The binder covers a patch of a bacterial antitoxin domain, the Xre/MbcA/ParS-like toxin-binding domain, that takes in the last helix, the tail beyond it and neighbouring loops. The binder is an antibody Fv.

Target sequence: MSKINRCGWSKHYARITARAEEVFEDEQVAKNWLKRPNQALGGETPLGLLDTETGAEQVNQVLTRIEYGVYS

Starting Fv: VH: EVQLVESGGGLVKPGGSLRLSCAASGFTDSNGDSHWVRQAPGKGLEWVSSIIPLIGAIYYADSVKGRFTISRDNSGNSLFLQMNSLRVEDTAVYYCARTPIILYPGGPPEYKMNWGQGTLVTVSS VL: QSVLTQTPSASGTPGQRVTISCSGSRSLIGRSNVYWFQQFPGAAPQLLIYRDNKRPSGVPARFSGSKSDTSASLAISGLRSEDEAHYYCAAWDRSLKALVFGGGTKVTVL

Co-folded model of the target and the binder:
Amino acid sequence: MSKINRCGWSKHYARITARAEEVFEDEQVAKNWLKRPNQALGGETPLGLLDTETGAEQVNQVLTRIEYGVYS
Amino acid sequence: EVQLVESGGGLVKPGGSLRLSCAASGFTDSNGDSHWVRQAPGKGLEWVSSIIPLIGAIYYADSVKGRFTISRDNSGNSLFLQMNSLRVEDTAVYYCARTPIILYPGGPPEYKMNWGQGTLVTVSS
Amino acid sequence: QSVLTQTPSASGTPGQRVTISCSGSRSLIGRSNVYWFQQFPGAAPQLLIYRDNKRPSGVPARFSGSKSDTSASLAISGLRSEDEAHYYCAAWDRSLKALVFGGGTKVTVL
């Protein structure tokens, strides 16, 4: 698999960061969540998955599930 | 379809301990939120505790902090509530609830909530 | 502290519209999703409304939810005898990190 070029990675990072900030309604909480290993992501960090299209979509799906949860 | 069954309730003296269990069967989302909610006889619903795996968070009502511990097994199919230093005001039916979020291609997410039947905890001298 | 206030009772005859209110602070109702639960005597609660106005599969369309910054409402149109139950609102308080339930409203069908 070829890695995402710098432009592609920057789009994923920007998009996912904005989504996380929207879902958590707190910039610092969102940033901390993005850096933390997550069991729903097989122990990967959300940030660590943003180098691929598939990884970024997995992170977006987790954020959607959080958004629809009781505590969002 | 998910079925939740609570167990471990009973009669206990003030200061005692009980451990409640909630077993899930059927298709469950191990990453879904899980809750304990209680209802004293003749009273309304009171939230006790939640685990939110997707956020990595555990929360407790102020009335139970330091006395109750929510947990789940490695599979996420069983939910537990360890209750220590029980008080008369902890007397209630204790329900477990689970809230998986189901994603569908091209459609809106589906919010589900399943409740158990409840288990009675009576704290009395 | 965080409180959701419901009127204790409401009543109607079959076919009427009954509205249940749930009052709270802007930080609780205005900034959080509001949930409604139905509970029949001797039974566990059941989810009736989530995310302010969404119905789970199987909940009849005659149940509807709405809200403003400090108030949420559950409406039951075409009231039926089977709707006689207790109804609870709930919302997540982000500052206290606590789920808050209202005190409940008993709906009586006359």

Every structure here is predicted, and every binding outcome is computed from those structures rather than measured. Numbering is sequential along each chain. Binder residues are marked VH or VL, and unmarked residues are the target's. Each candidate is compared with the parent sequence, the best design up to that point.

## Candidate 1: VH D33W/S50G

VH Asp33 grazes Gly69 and Val70, while VH Ser50 has no steady contact. What is the predicted effect of D33W/S50G on binding?

Result: Strongly negative. No reliable pose emerges. Tryptophan may crowd the target's tail, though the glycine could also contribute.

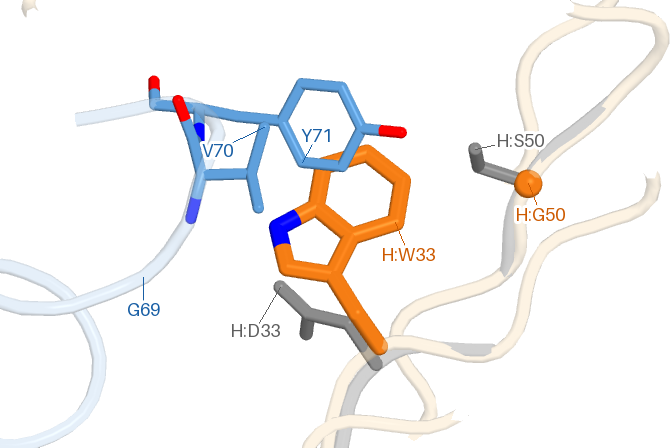
VH D33W/S50G overlaid on the parent's pose near Gly69, Val70 and Tyr71, with old side chains gray, new ones orange and target residues blue. Only one of the repeated predictions is pictured each time, with dashes for its possible hydrogen bonds; the discussion ignores those that don't recur across predictions.

## Candidate 2: VH P109E, VL Y35L

VH Pro109 rests against Tyr68, and VL Tyr35 hydrogen-bonds to the Gly69 backbone. Would P109E/Y35L be preferred over the parent?

Result: No, the parent is predicted to bind far better. The candidate cannot be placed with confidence. Leucine lacks the bonding hydroxyl and glutamate puts charge beside an aromatic ring; either could be responsible.

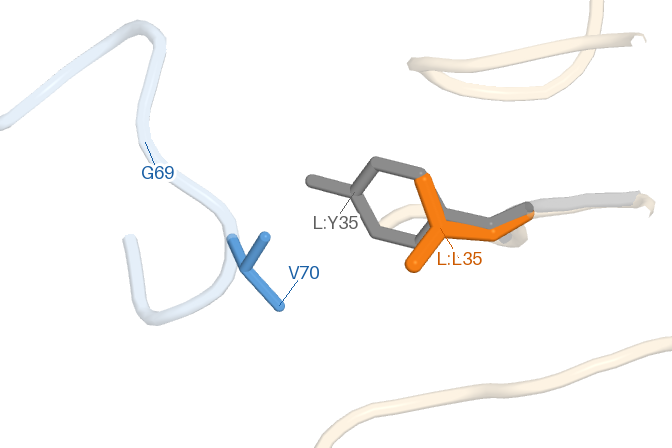
VL Y35L overlaid on the parent's pose, with Gly69 and Val70.

## Candidate 3: VH N31Y/Y59F

VH Asn31 touches Ala40, and VH Tyr59 has no consistent partner. Is predicted binding diminished in N31Y/Y59F?

Result: No, it is enhanced, and this becomes the parent. VH Tyr31 lies against Gln39 and Ala40 and hydrogen-bonds to the Gln39 backbone, while VH Phe59 makes no steady contact. Tyrosine's longer reach is a plausible explanation, although the pair is tested together.

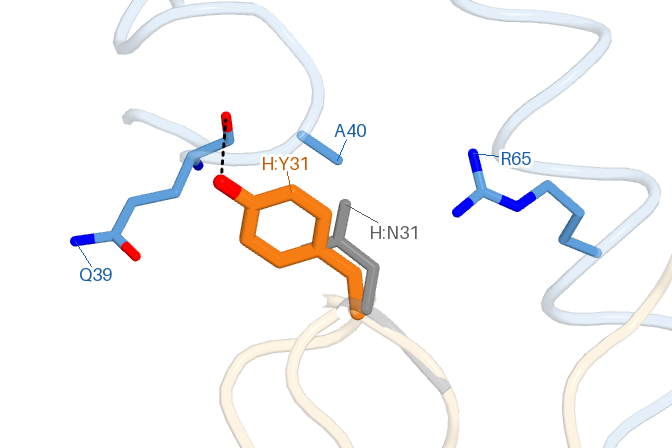
VH N31Y with Gln39, Ala40 and Arg65.

## Candidate 4: VH D33G, VL R31D

In the new parent, VH Asp33 hydrogen-bonds to the Val70 backbone. VL Arg31 forms a salt bridge with Glu25. Does D33G/R31D retain, exceed or fall short of the parent's predicted binding?

Result: It falls far short, with no dependable pose. Aspartate would be expected to repel Glu25, and glycine gives up a side-chain hydrogen bond. Their effects cannot be separated.

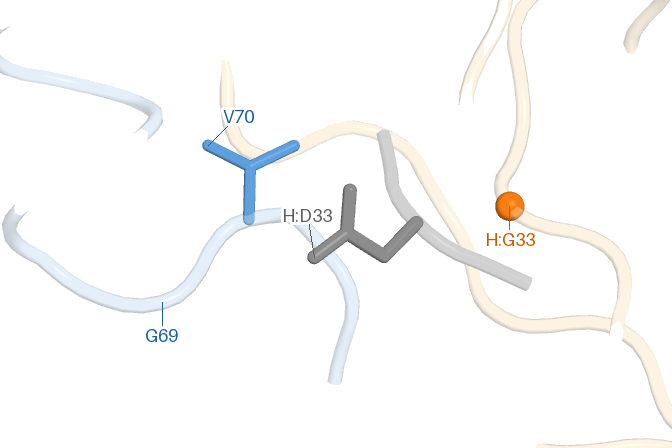
VH D33G with Gly69 and Val70.

## Candidate 5: VH I101N/Y111P

In CDR-H3, VH Ile101 contacts Arg65 and Tyr68, and VH Tyr111 contacts Tyr68 and Gly69. What does I101N/Y111P do to predicted binding?

Result: The effect is strongly negative, and the pose is uncertain. Both mutations take nonpolar surface away from Tyr68, and proline may also distort the loop.

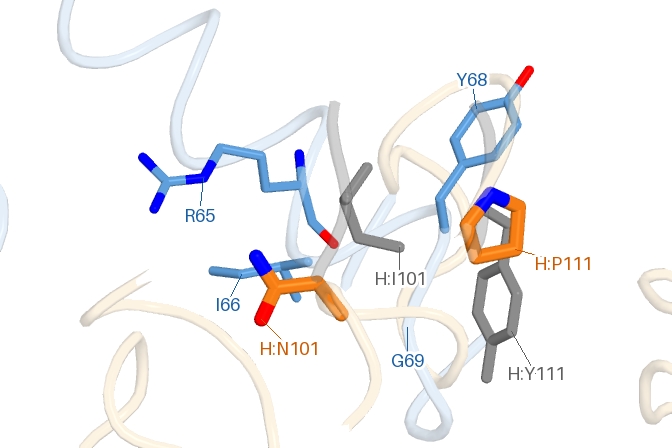
VH I101N/Y111P overlaid on the parent's pose, with Arg65, Ile66, Tyr68 and Gly69.

## Candidate 6: VH I52F

VH Ile52, in CDR-H2, only brushes Val70. Would I52F be preferred over the parent?

Result: Yes, it is predicted to bind better and becomes the parent. VH Phe52 meets Tyr71, and VL Tyr35 gains contact with Val70. The larger ring probably fills space beside the tail, outweighing the loss of the VH Asp33 hydrogen bond and of VL Arg94's packing against Glu25.

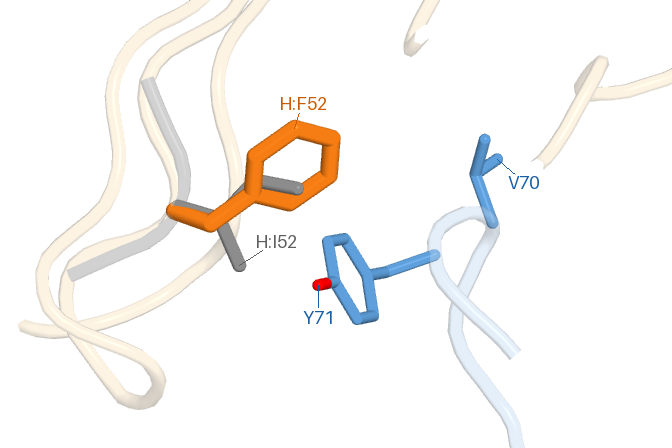
VH I52F with Val70 and Tyr71.

## Candidate 7: VH Y31W/L54I

VH Tyr31 holds Gln39 and Ala40. VH Leu54 nestles against Val62, Arg65 and Ile66, with backbone hydrogen bonds to Trp33 and Asn38. Does Y31W/L54I diminish predicted binding?

Result: Yes, greatly, and the pose shifts. VH Trp31 finds no steady partner, VH Ile54 keeps only Ile66, and VH Ile55 loses its backbone bond to Arg36. Tryptophan's bulk or isoleucine's branching near the backbone may spoil the fit.

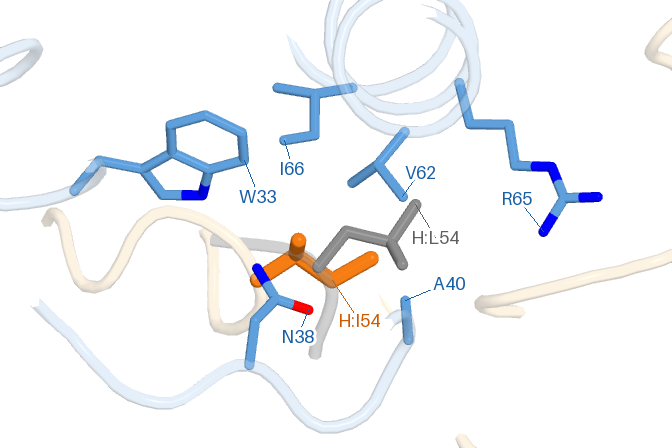
VH L54I with Trp33, Asn38, Ala40, Val62, Arg65 and Ile66.

## Candidate 8: VH T99D, VL W92F

VH Thr99 has no regular contact, while VL Trp92 lies against Val70 and Tyr71. Does T99D/W92F match, exceed or fall short of the parent?

Result: It exceeds the parent in predicted binding and replaces it. VH Asp99 just reaches Val70, and VL Phe92 keeps both partners. VH Phe52 gains Val70, VH Ile101 gains Gly69 and VL Arg94 gains Tyr71, although CDR-H3 gives up contacts with Thr64 and Tyr68. The smaller ring may let its neighbours close in, but this comparison cannot divide the credit.

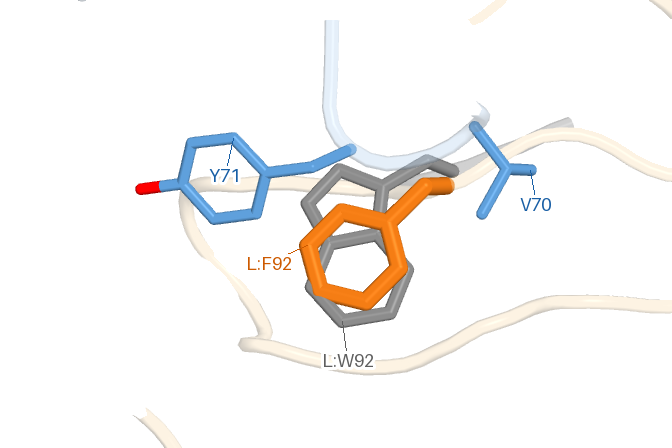
VL W92F with Val70 and Tyr71.

## Candidate 9: VH Y31L

VH Tyr31 still touches Ala40 and Gln39, bonding to the latter's backbone. What is the predicted effect of Y31L?

Result: Strongly negative. Leucine touches both residues but makes no hydrogen bond. The pose shifts: CDR-H3 gains contacts around Tyr68, while VH Phe52 and VH Ile55 lose Tyr71 and the salt bridge from VH Asp29 to Arg65 breaks. Tyrosine's ring and hydroxyl together seem to set the binder's position.

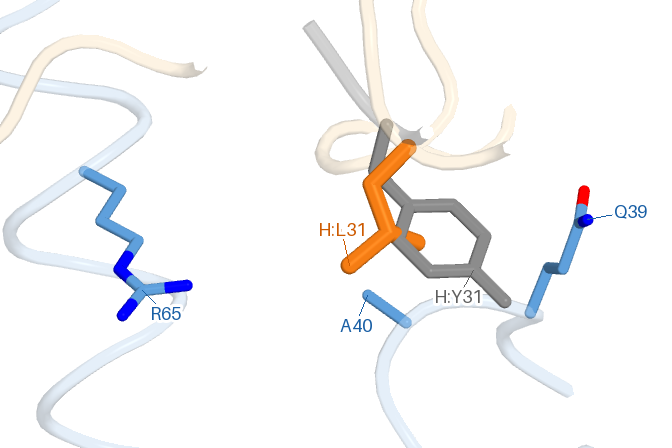
VH Y31L with Gln39, Ala40 and Arg65.

## Candidate 10: VL F92W

VL Phe92 sits against Val70 and Tyr71. Would F92W, which restores tryptophan while keeping VH Asp99, be preferred?

Result: No, the parent is predicted to bind better. Tryptophan touches the same residues, but VH Phe52 loses Val70 and VL Arg94 loses Tyr71. This isolates a benefit of phenylalanine, probably the room it leaves its neighbours.

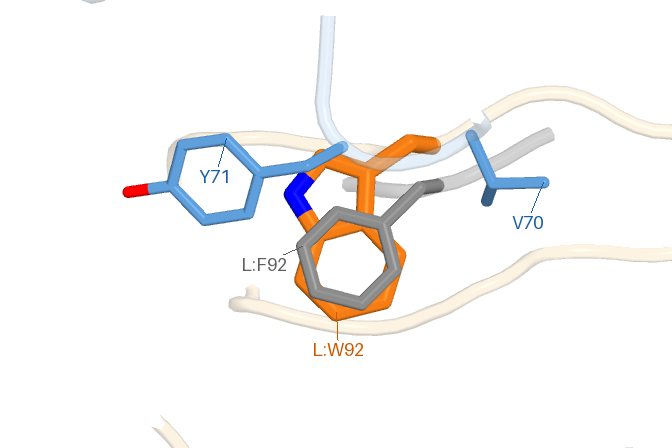
VL F92W with Val70 and Tyr71.

## Candidate 11: VH D29V

VH Asp29, in CDR-H1, pairs with Arg65. Is predicted binding diminished in D29V?

Result: Yes, diminished. Valine makes no steady contact, VH Tyr31 loses its hydrogen bond, and VH Ile101 leaves Tyr68 and Gly69. New contacts with Gly69 and Ser72 do not compensate, suggesting that the salt bridge steadies this side of the interface.

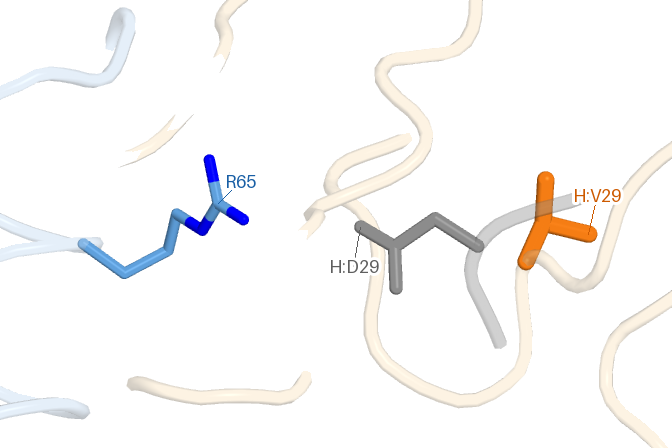
VH D29V with Arg65.

## Candidate 12: VH Y31N/L103D

VH Tyr31 engages Gln39 and Ala40, and VH Leu103 leans on Gln61 and Arg65. Does Y31N/L103D retain, exceed or fall short of the parent's computed binding?

Result: It falls far short. VH Asp103 forms a salt bridge with Arg65 but loses Gln61, VH Asn31 reaches only Ala40, and VH Ile101 loses Tyr68 and Gly69. The new charge pair apparently cannot repay these losses, though neither mutation is isolated.

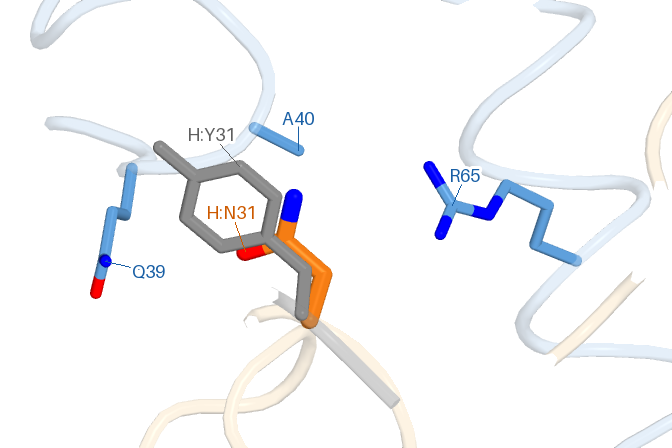
VH Y31N with Gln39, Ala40 and Arg65.

## Candidate 13: VH P109L

VH Pro109 rests on Tyr68. How does P109L affect predicted binding?

Result: Negatively. Leucine keeps Tyr68 and contacts with Val70 and Ser72 appear elsewhere, but VL Arg51 loses its hydrogen bond to the Glu67 backbone. Proline's rigidity may help shape CDR-H3; the contacts alone do not settle this.

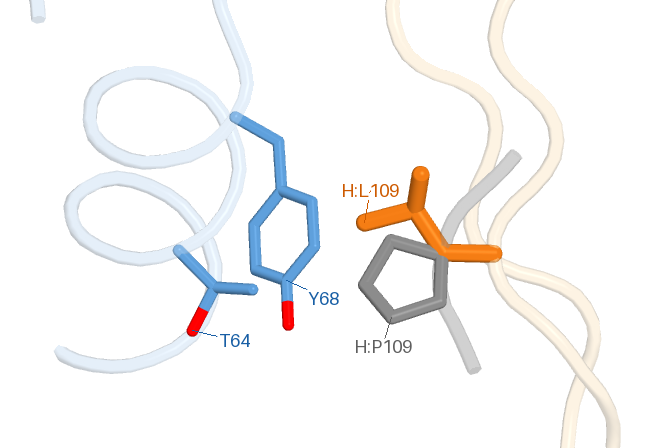
VH P109L with Thr64 and Tyr68.

## Candidate 14: VH I55L, VL R94A

VH Ile55 contacts Phe24, Ile66 and Tyr71, and its backbone bonds to Arg36. VL Arg94 pairs with Glu25 and touches Tyr71. Would I55L/R94A be favored over the parent?

Result: No, the parent is predicted to bind far better, and no trustworthy pose is found. Alanine cannot form the salt bridge, and leucine may fit the nonpolar patch less well.

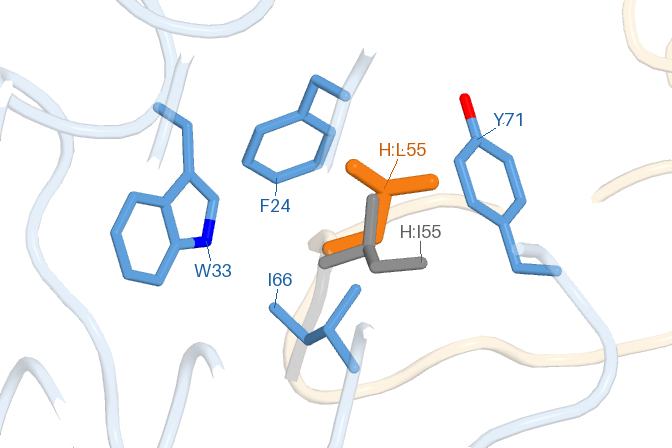
VH I55L overlaid on the parent's pose, with Phe24, Trp33, Ile66 and Tyr71.

## Candidate 15: VH D29S/I55L

VH Asp29 pairs with Arg65, and VH Ile55 sits among Phe24, Ile66 and Tyr71. Does D29S/I55L diminish predicted binding?

Result: Yes, it does. Serine makes no steady contact, and leucine loses Ile66 while keeping its other partners. VL Asn33 gains contacts with Ser72, but VL Arg51 loses Glu67. Since a pose survives with VH Leu55, VL R94A probably contributes to the previous candidate's larger drop.

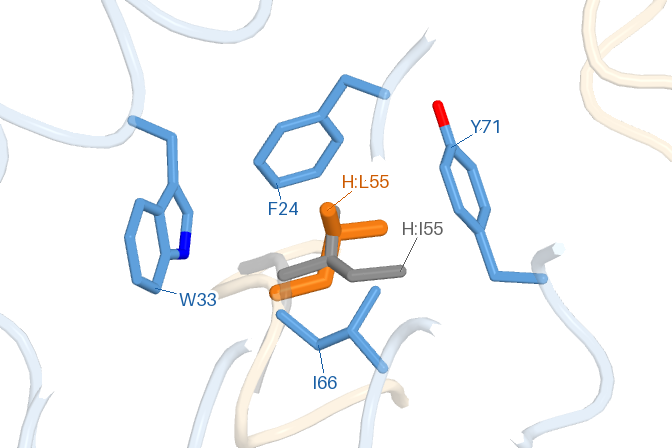
VH I55L with Phe24, Trp33, Ile66 and Tyr71.

## What the target wants

The best design is candidate 8, carrying VH N31Y/I52F/Y59F/T99D and VL W92F. It is predicted to bind far better than the starting Fv, with a confidently modelled interface.

Final Fv: VH: EVQLVESGGGLVKPGGSLRLSCAASGFTDSYGDSHWVRQAPGKGLEWVSSIFPLIGAIFYADSVKGRFTISRDNSGNSLFLQMNSLRVEDTAVYYCARDPIILYPGGPPEYKMNWGQGTLVTVSS VL: QSVLTQTPSASGTPGQRVTISCSGSRSLIGRSNVYWFQQFPGAAPQLLIYRDNKRPSGVPARFSGSKSDTSASLAISGLRSEDEAHYYCAAFDRSLKALVFGGGTKVTVL

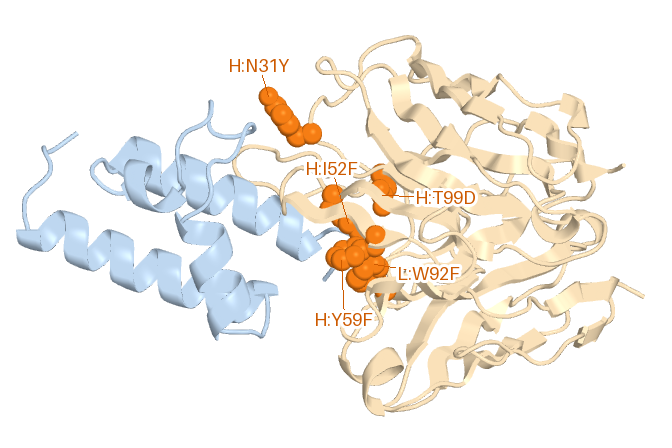
The final complex, with the target pale blue, the binder pale orange and side chains that differ from the start as orange spheres.

The predictions favor fitted aromatic rings: phenylalanines at VH 52 and VL 92 against Val70 and Tyr71, which VH Phe59 also reaches in the final model, and tyrosine at VH 31 to bond with the Gln39 backbone. They favor an acid at VH 29 facing Arg65.

Evidence from paired mutations is less direct. It supports keeping VL Arg31 and VL Arg94 opposite Glu25, VL Tyr35 at the Gly69 backbone, and nonpolar VH Leu54, VH Ile55, VH Ile101 and VH Leu103 along the last helix.

The predictions disfavor tryptophan at VL 92, leucine at VH 31, replacing VH Pro109, removing the existing salt bridges, and putting polar side chains where CDR-H3 packs against the helix.